# Nanobody mutations at a polyketide cyclase interface

The target is a polyketide cyclase from Halobacteria: MVDERLTDGVRIGQLLASELSGNEGRLRSLTLADADPDVEPTPDGALAYRVVRGGENDGDLVAEAYVQPDRLRIEFVVAPDAAADAAGEADLRVRPKAVRPPRTLVFVEDGAQVKRALPAFEAVVDAIGEEQ

The starting nanobody, numbered sequentially along its chain: QVQLQESGGGLVQPGGSLRLSCAASGFTFRSYDMSWVRQAPGEGREWVSSISGYRGSTYYADSVKGRFTIARDNVKNTLYLLMDSLKSDDTAVYYCAKRSGMNKGDEWEYYWGQGTQVTVSS

Structure prediction before any mutation:
Amino acid sequence: MVDERLTDGVRIGQLLASELSGNEGRLRSLTLADADPDVEPTPDGALAYRVVRGGENDGDLVAEAYVQPDRLRIEFVVAPDAAADAAGEADLRVRPKAVRPPRTLVFVEDGAQVKRALPAFEAVVDAIGEEQ
Amino acid sequence: QVQLQESGGGLVQPGGSLRLSCAASGFTFRSYDMSWVRQAPGEGREWVSSISGYRGSTYYADSVKGRFTIARDNVKNTLYLLMDSLKSDDTAVYYCAKRSGMNKGDEWEYYWGQGTQVTVSS
């Protein structure tokens, strides 16, 4: 195959951040918090930013984005079943995480998968309430 | 690398109190959720309490609610567990835990310290 796939986790995270920040549609209520512009990836995943609903300083946590060297890991902290269903239907890798509260992990393993993660965010926003 | 070191355990009588501490290094402590987990002899792990890296929200197992308080000091990179009204059922090794993003298979693991023994005995 021609190796022009984007598999750099930091760059994948930046692409997702751009999709979320510029969204005027169903995701317009989401904002980024705690972004680390100097994040360096780790095998364990380094926190790149949080996704919150509402105001930037006091919004409710929706998800966290962790960068690994060759992928992005999204951890949905609300509506984990809705996130899992939507991400699975988009053919992304999905895993549960046994923490309190439970989380759904969604992996974005190349740049082409970034837009395929948006349905999981949309499903979560719908599950936690109506917005404009 | 992630390093966690628990301290503050000991022998107390029922109804007594202890404060556990966990010194953390090797990661940006303030950014991450932290947990206390305990293990009694011959038992599996039992989640006790967690504190979020986002706005410091706290969570407790039903068995410890109202008796235990989790806290963190992001300046000293230290996690605490204040334990009041201790019962014999609280006897266990207590571990400070940070979630790992790495594991084998579908289950995720924690980074764990060495643990500190709490014994509640008449």

All structures and binding effects described here are predicted by computer, and none has been measured in a laboratory.

## Y32W/K98E/G101L

The first candidate, Y32W/K98E/G101L, comes out far behind the starting design in the prediction. Originally, binder Y32 rests against target Y66 and hydrogen-bonds to the backbone of target L47. Target D44 forms a salt bridge with binder K98 and a hydrogen bond with the backbone of binder G101.

The mutant cannot be placed reliably on the target. Glutamate facing an aspartate may be repulsive, but either enlarged side chain could also interfere. The starting design remains the running best.

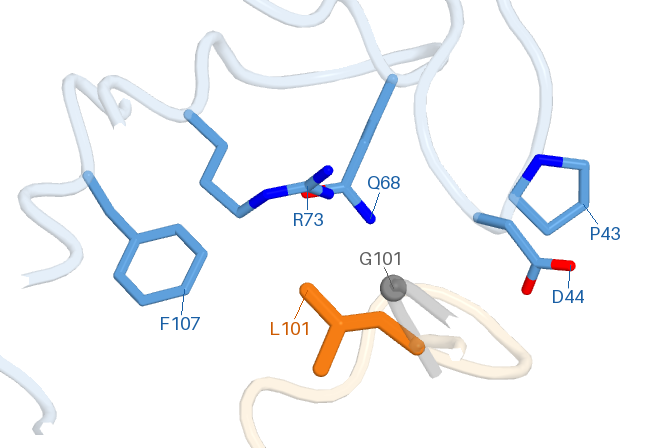
G101L near target P43, D44 and R73, with the old side chain in gray, the new one in orange and target residues in blue. The close-ups each come from a single predicted structure, whose polar contacts are dashed; the text counts only contacts that most of the models share.

## K98Q/R99H

K98Q/R99H is expected to be a much stronger binder and becomes the running best. Binder R99 had a salt bridge with target E75, but also sat near the positive charges of target K97 and R103. The mostly neutral H99 still lies against target K97 and V99, and now hydrogen-bonds to that lysine through both side chain and backbone.

Binder Q98 gives up the salt bridge to target D44. Relief of repulsion at position 99 may outweigh that loss, although this pair cannot separate the effects.

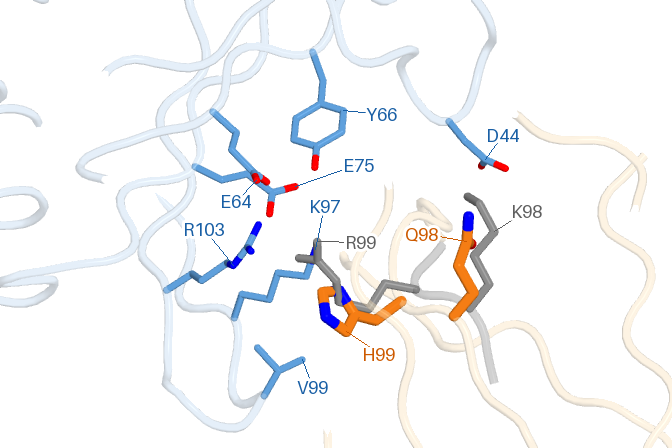
K98Q/R99H with target D44, E75, K97, V99 and R103.

## R55G/M102D/D106E

Combining R55G/M102D/D106E is predicted to destabilize the complex severely. In the running best, binder R55 leans on target D58, binder M102 nestles against target D44, R73 and F107, and binder D106 forms salt bridges with target R71, R93 and R95.

No dependable arrangement emerges for the candidate. An aspartate at 102 would put negative charge beside target D44, one plausible cost among several.

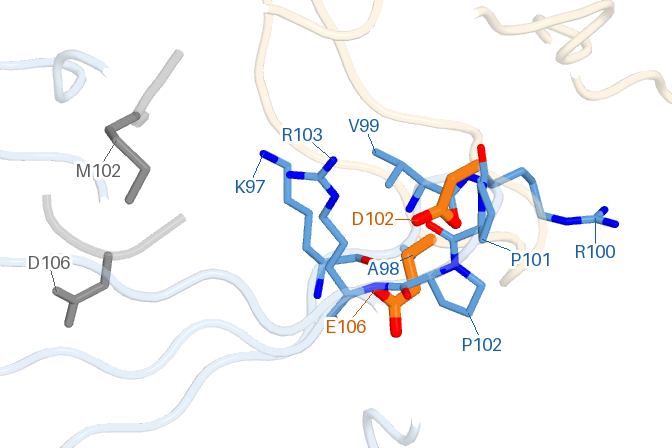
M102D/D106E laid onto the earlier design's pose, with target K97 through R103.

## Y54Q/H99L

With Y54Q/H99L, the nanobody is expected to be a far weaker binder. Its Y54, in CDR2, had spread across target R50, V52, G59 and L61 while hydrogen-bonding to the G59 backbone. Glutamine lacks that broad ring, and leucine cannot reproduce the side-chain hydrogen bond from binder H99 to target K97. Either loss could matter, but the new contacts are unknown because the binder's placement is uncertain.

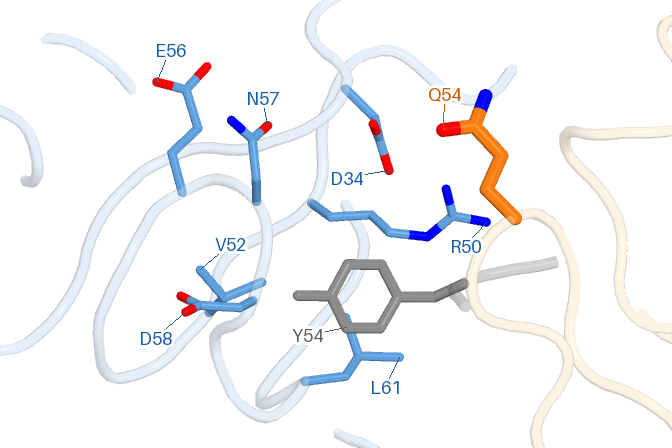
Y54Q overlaid on the earlier pose, near target R50, V52 and L61.

## M102H/E107Y

The prediction puts M102H/E107Y far behind the running best. Where methionine fitted against target D44, R73 and F107, binder H102 only grazes D44. Binder Y107 loses the glutamate's faint contact with target R95, and a hydrogen bond from binder H99 to target K97 also disappears. Position 102 gives up more, which suggests that a flexible chain suits this spot better than a ring.

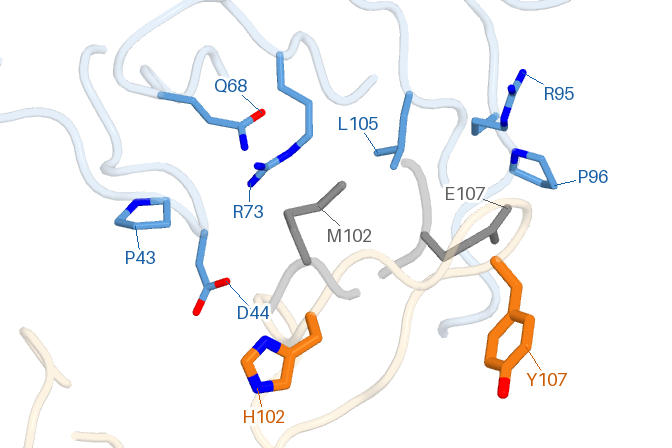
M102H/E107Y with target P43, D44, R73 and R95.

## W108L

W108L alone is predicted to destabilize the complex greatly. The binder's tryptophan, in CDR3, lies along target K97, A98 and V99, and with leucine there the nanobody finds no convincing position. Both side chains are hydrophobic, so the likely requirement is the large, flat surface that tryptophan lays against this target loop.

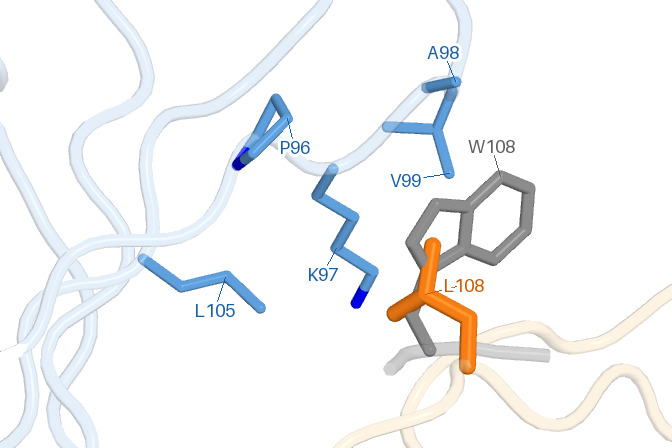
W108L beside target K97, A98 and V99.

## D106E

Tried by itself, D106E comes out far behind in the prediction. Binder E106 keeps salt bridges with target R93 and R95 but loses the one with target R71. Elsewhere in CDR3, H99 loses its packing and a hydrogen bond with target K97.

The charge is unchanged, so the extra methylene group probably disturbs how the loop sits. Even a conservative mutation can be costly when geometry matters.

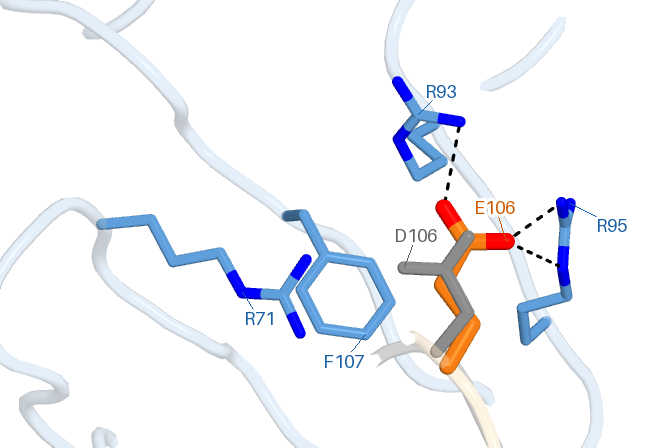
D106E among target R71, R93, R95 and F107.

## D33S/G53S

D33S/G53S is expected to give a much weaker binder. Binder D33 sits near the like charge of target E64 but forms a salt bridge with target R103, and serine would remove both effects. Binder G53 just brushes target R50, and a side chain there might crowd CDR2. Without a trustworthy model of the mutant complex, neither mutation can be singled out.

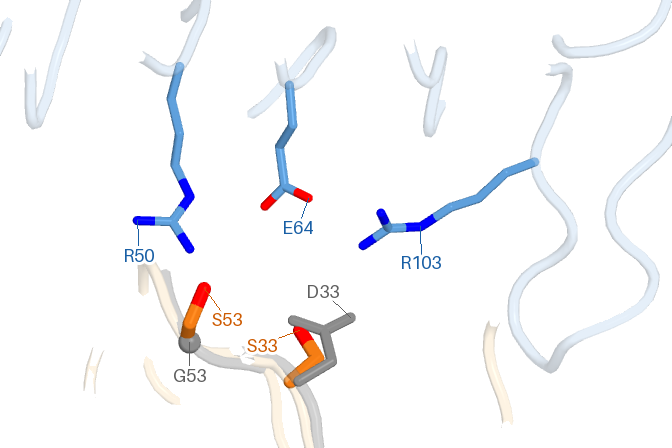
D33S/G53S superimposed on the earlier pose, with target R50, E64 and R103.

## G101H/E107D/Y111N

A large destabilization is predicted for G101H/E107D/Y111N. Binder Y111 both presses against target D44 and hydrogen-bonds to it, whereas N111 makes no lasting contact. Binder H101, like the glycine, only skims target D44, and binder D107 loses a marginal contact with target R95.

Hydrogen bonds from binder H99 to target K97 and from the binder M102 backbone to target D44 also vanish, suggesting a disturbance that spreads through CDR3.

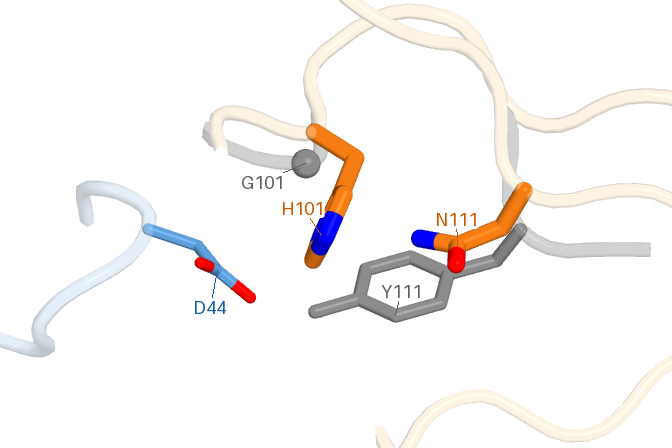
G101H/Y111N around target D44.

## S50G/R55S

The CDR2 pair S50G/R55S falls far behind in the prediction. Beforehand, binder S50 lightly touches target R100 and binder R55 rests on target D58. Afterward, no binding position can be assigned with confidence. These modest contacts do not readily explain so large an effect.

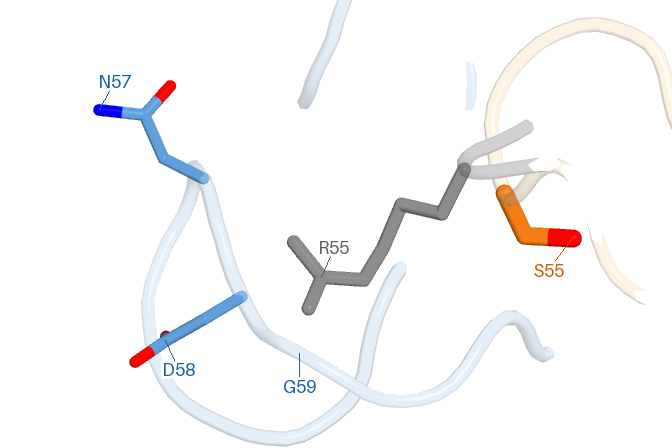
R55S laid onto the earlier pose, beside target N57, D58 and G59.

## S31G/H99Q/E109D

S31G/H99Q/E109D comes out ahead in the prediction, and all three mutations enter the running best. Binder G31 preserves the backbone hydrogen bond to target R50. Binder Q99 stays against target V99 but loses histidine's contacts with target K97.

The largest contact change is at 109, where glutamate had no stable partner. Aspartate forms a salt bridge with target R95, fits against target K97 and A98, and hydrogen-bonds to the A98 backbone through both backbone and side chain. Binder S100, W108 and Y110 also gain contacts along target K97 to R100, although binder D106 loses its salt bridge with target R93. The shorter acid may let CDR3 settle against this loop, but its contribution is not isolated.

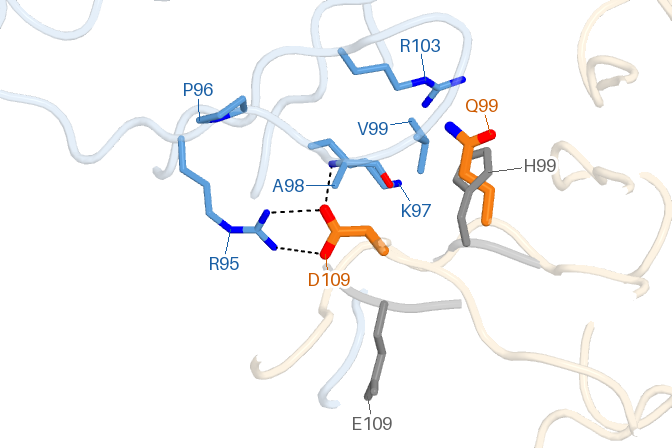
H99Q/E109D with target R95, K97, A98 and V99.

## Y32L/Y110I

Against the new running best, Y32L/Y110I is expected to be a much weaker binder. Binder L32 scarcely reaches target Y66, where the tyrosine had rested. Binder I110 loses both the contact with target V99 and the hydrogen bond to the backbone of target R100.

The nanobody shifts, gaining contacts with target R71 and R73 while losing some with target K97 and R100. The tyrosines' reach may help hold it in place.

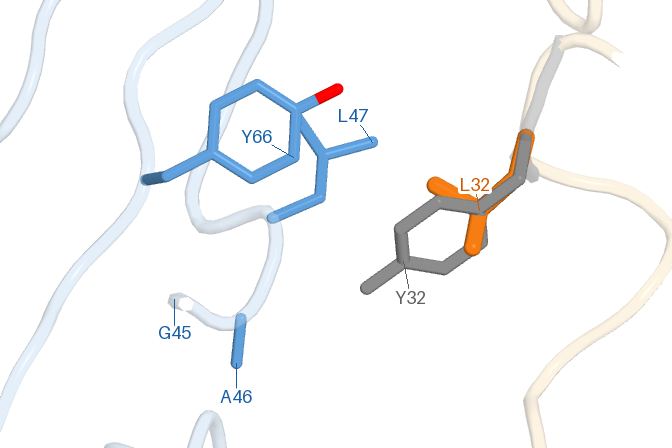
Y32L near target G45, A46, L47 and Y66.

## Y54N/Y59G

Y54N/Y59G is predicted to destabilize the complex sharply. It removes the binder ring covering target R50, V52, G59 and L61, along with the one lying against target P101, and leaves no credible docked structure. As with Y54Q, lost aromatic surface is a reasonable explanation, though a second mutation again prevents assigning the cost.

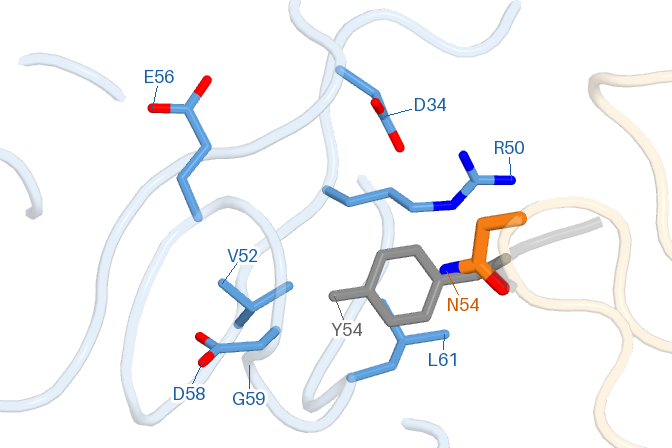
Y54N overlaid on the earlier pose, with target R50, V52, G59 and L61.

## R55G/M102D/D109E

In the prediction, R55G/M102D/D109E lands far behind. Glycine removes the binder arginine that hydrogen-bonds to the backbone of target D58 and G59. Aspartate replaces the methionine lying against target D44 and F107, and glutamate lengthens the acid fitted against target R95, K97 and A98. Any of these could hurt, and the mutant complex is too uncertain to tell them apart.

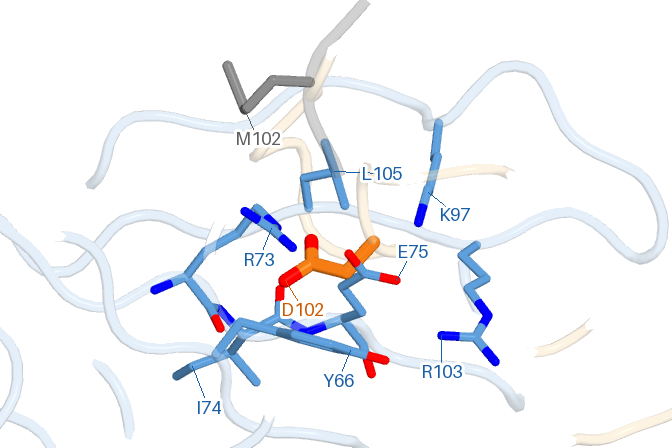
M102D placed on the earlier pose, near target Y66, R73, E75 and K97.

## S50L/Y54R

A far weaker binder is expected from S50L/Y54R. Binder position 50 trades a hydrogen bond to the backbone of target R100 for contact with target R50. Binder R54 leaves the tyrosine's patch, forming a salt bridge with target D36 and a hydrogen bond to the backbone of target A35.

These contacts belong to a different binding orientation. A new salt bridge says little until it is weighed against what has been given up.

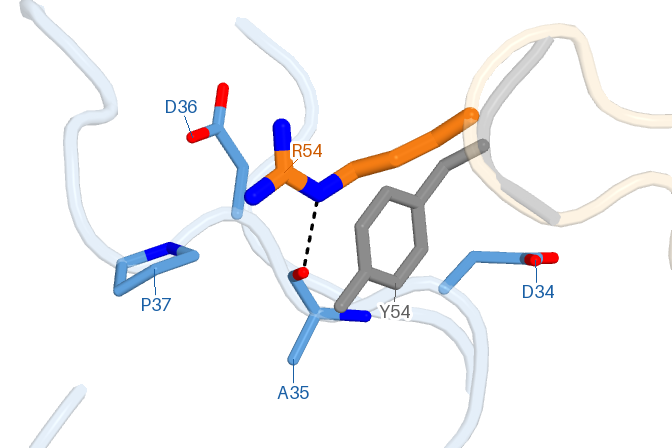
Y54R with the old binder laid onto the new pose, beside target D34, A35, D36 and P37.

## D33I/R55G

D33I/R55G is predicted to make the complex much less stable. Isoleucine cannot keep the salt bridge from binder D33 to target R103, and glycine has no side chain to reach target D58 and G59. The candidate's position is unresolved. Both replacements tried at 33 remove a charge near target E64, yet any relief is insufficient in these combinations.

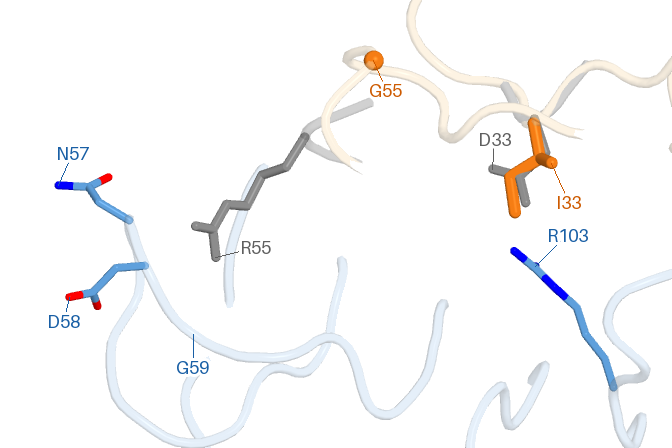
D33I/R55G superimposed on the earlier pose, with target N57, D58, G59 and R103.

## Q98K

Q98K is predicted to stabilize the complex and joins the running best. Glutamine had no persistent contact, while lysine restores the salt bridge with target D44. Binder Q99 also gains a hydrogen bond to target K97, and the backbone of binder G101 bonds to target D44 and R73.

This single mutation isolates the benefit of lysine in this background. It suggests that the earlier K98Q/R99H gain came from replacing the arginine, despite losing the lysine.

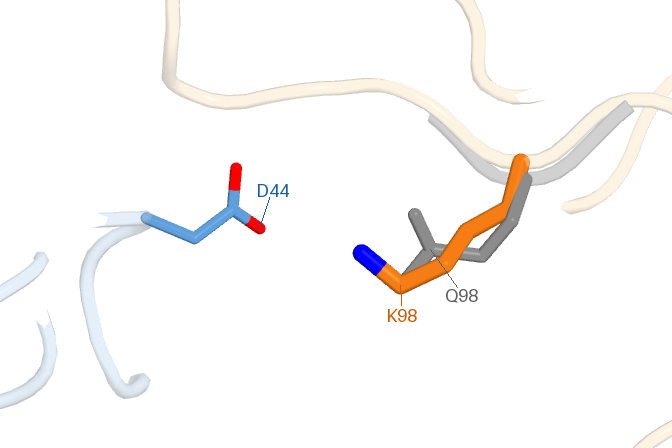
Q98K beside target D44.

## S31G/R99Q/E109D: what this target wants from a binder

The overall best design differs from the start by S31G/R99Q/E109D and comes out far ahead of it in the prediction.

Its sequence is: QVQLQESGGGLVQPGGSLRLSCAASGFTFRGYDMSWVRQAPGEGREWVSSISGYRGSTYYADSVKGRFTIARDNVKNTLYLLMDSLKSDDTAVYYCAKQSGMNKGDEWDYYWGQGTQVTVSS

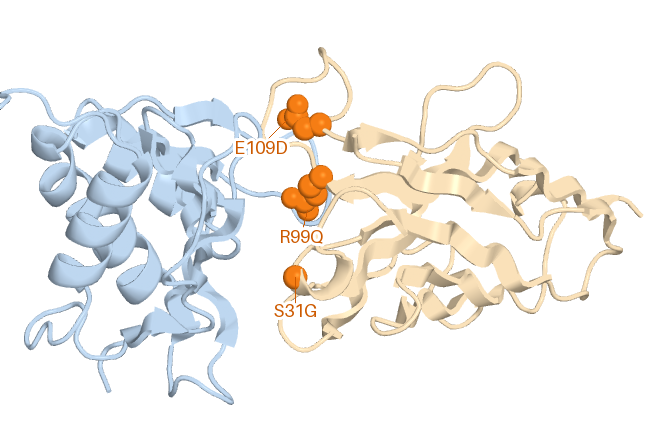
The whole final complex, with the target in pale blue, the binder in pale orange and the side chains changed by S31G/R99Q/E109D as orange spheres.

In this confidently modelled interface, CDR3 spans an acidic spot at target D44 and a largely basic stretch from target R95 to R103. The predictions favor matching each locally: lysine at binder 98, a neutral hydrogen-bonding residue such as glutamine at 99, and short aspartates at 106 and 109. They also favor binder W108 and Y110 along the target loop around V99, with a flexible M102 and an aromatic Y111 against target D44.

Outside CDR3, the favored design keeps binder Y32 against target Y66, binder Y54 across target R50, V52 and L61, and binder W47 and Y59 against target R100 and P101. Binder D33 pairs with target R103, while binder S50 and R55 hydrogen-bond to the target backbone.

The predictions argue against shrinking the aromatic residues, lengthening the CDR3 aspartates, putting acids near target D44, or placing positive charge at binder 99. The evidence is most direct for binder K98, D106 and W108, each tested by a single mutation. The other preferences are inferred from combined mutations and modelled contacts.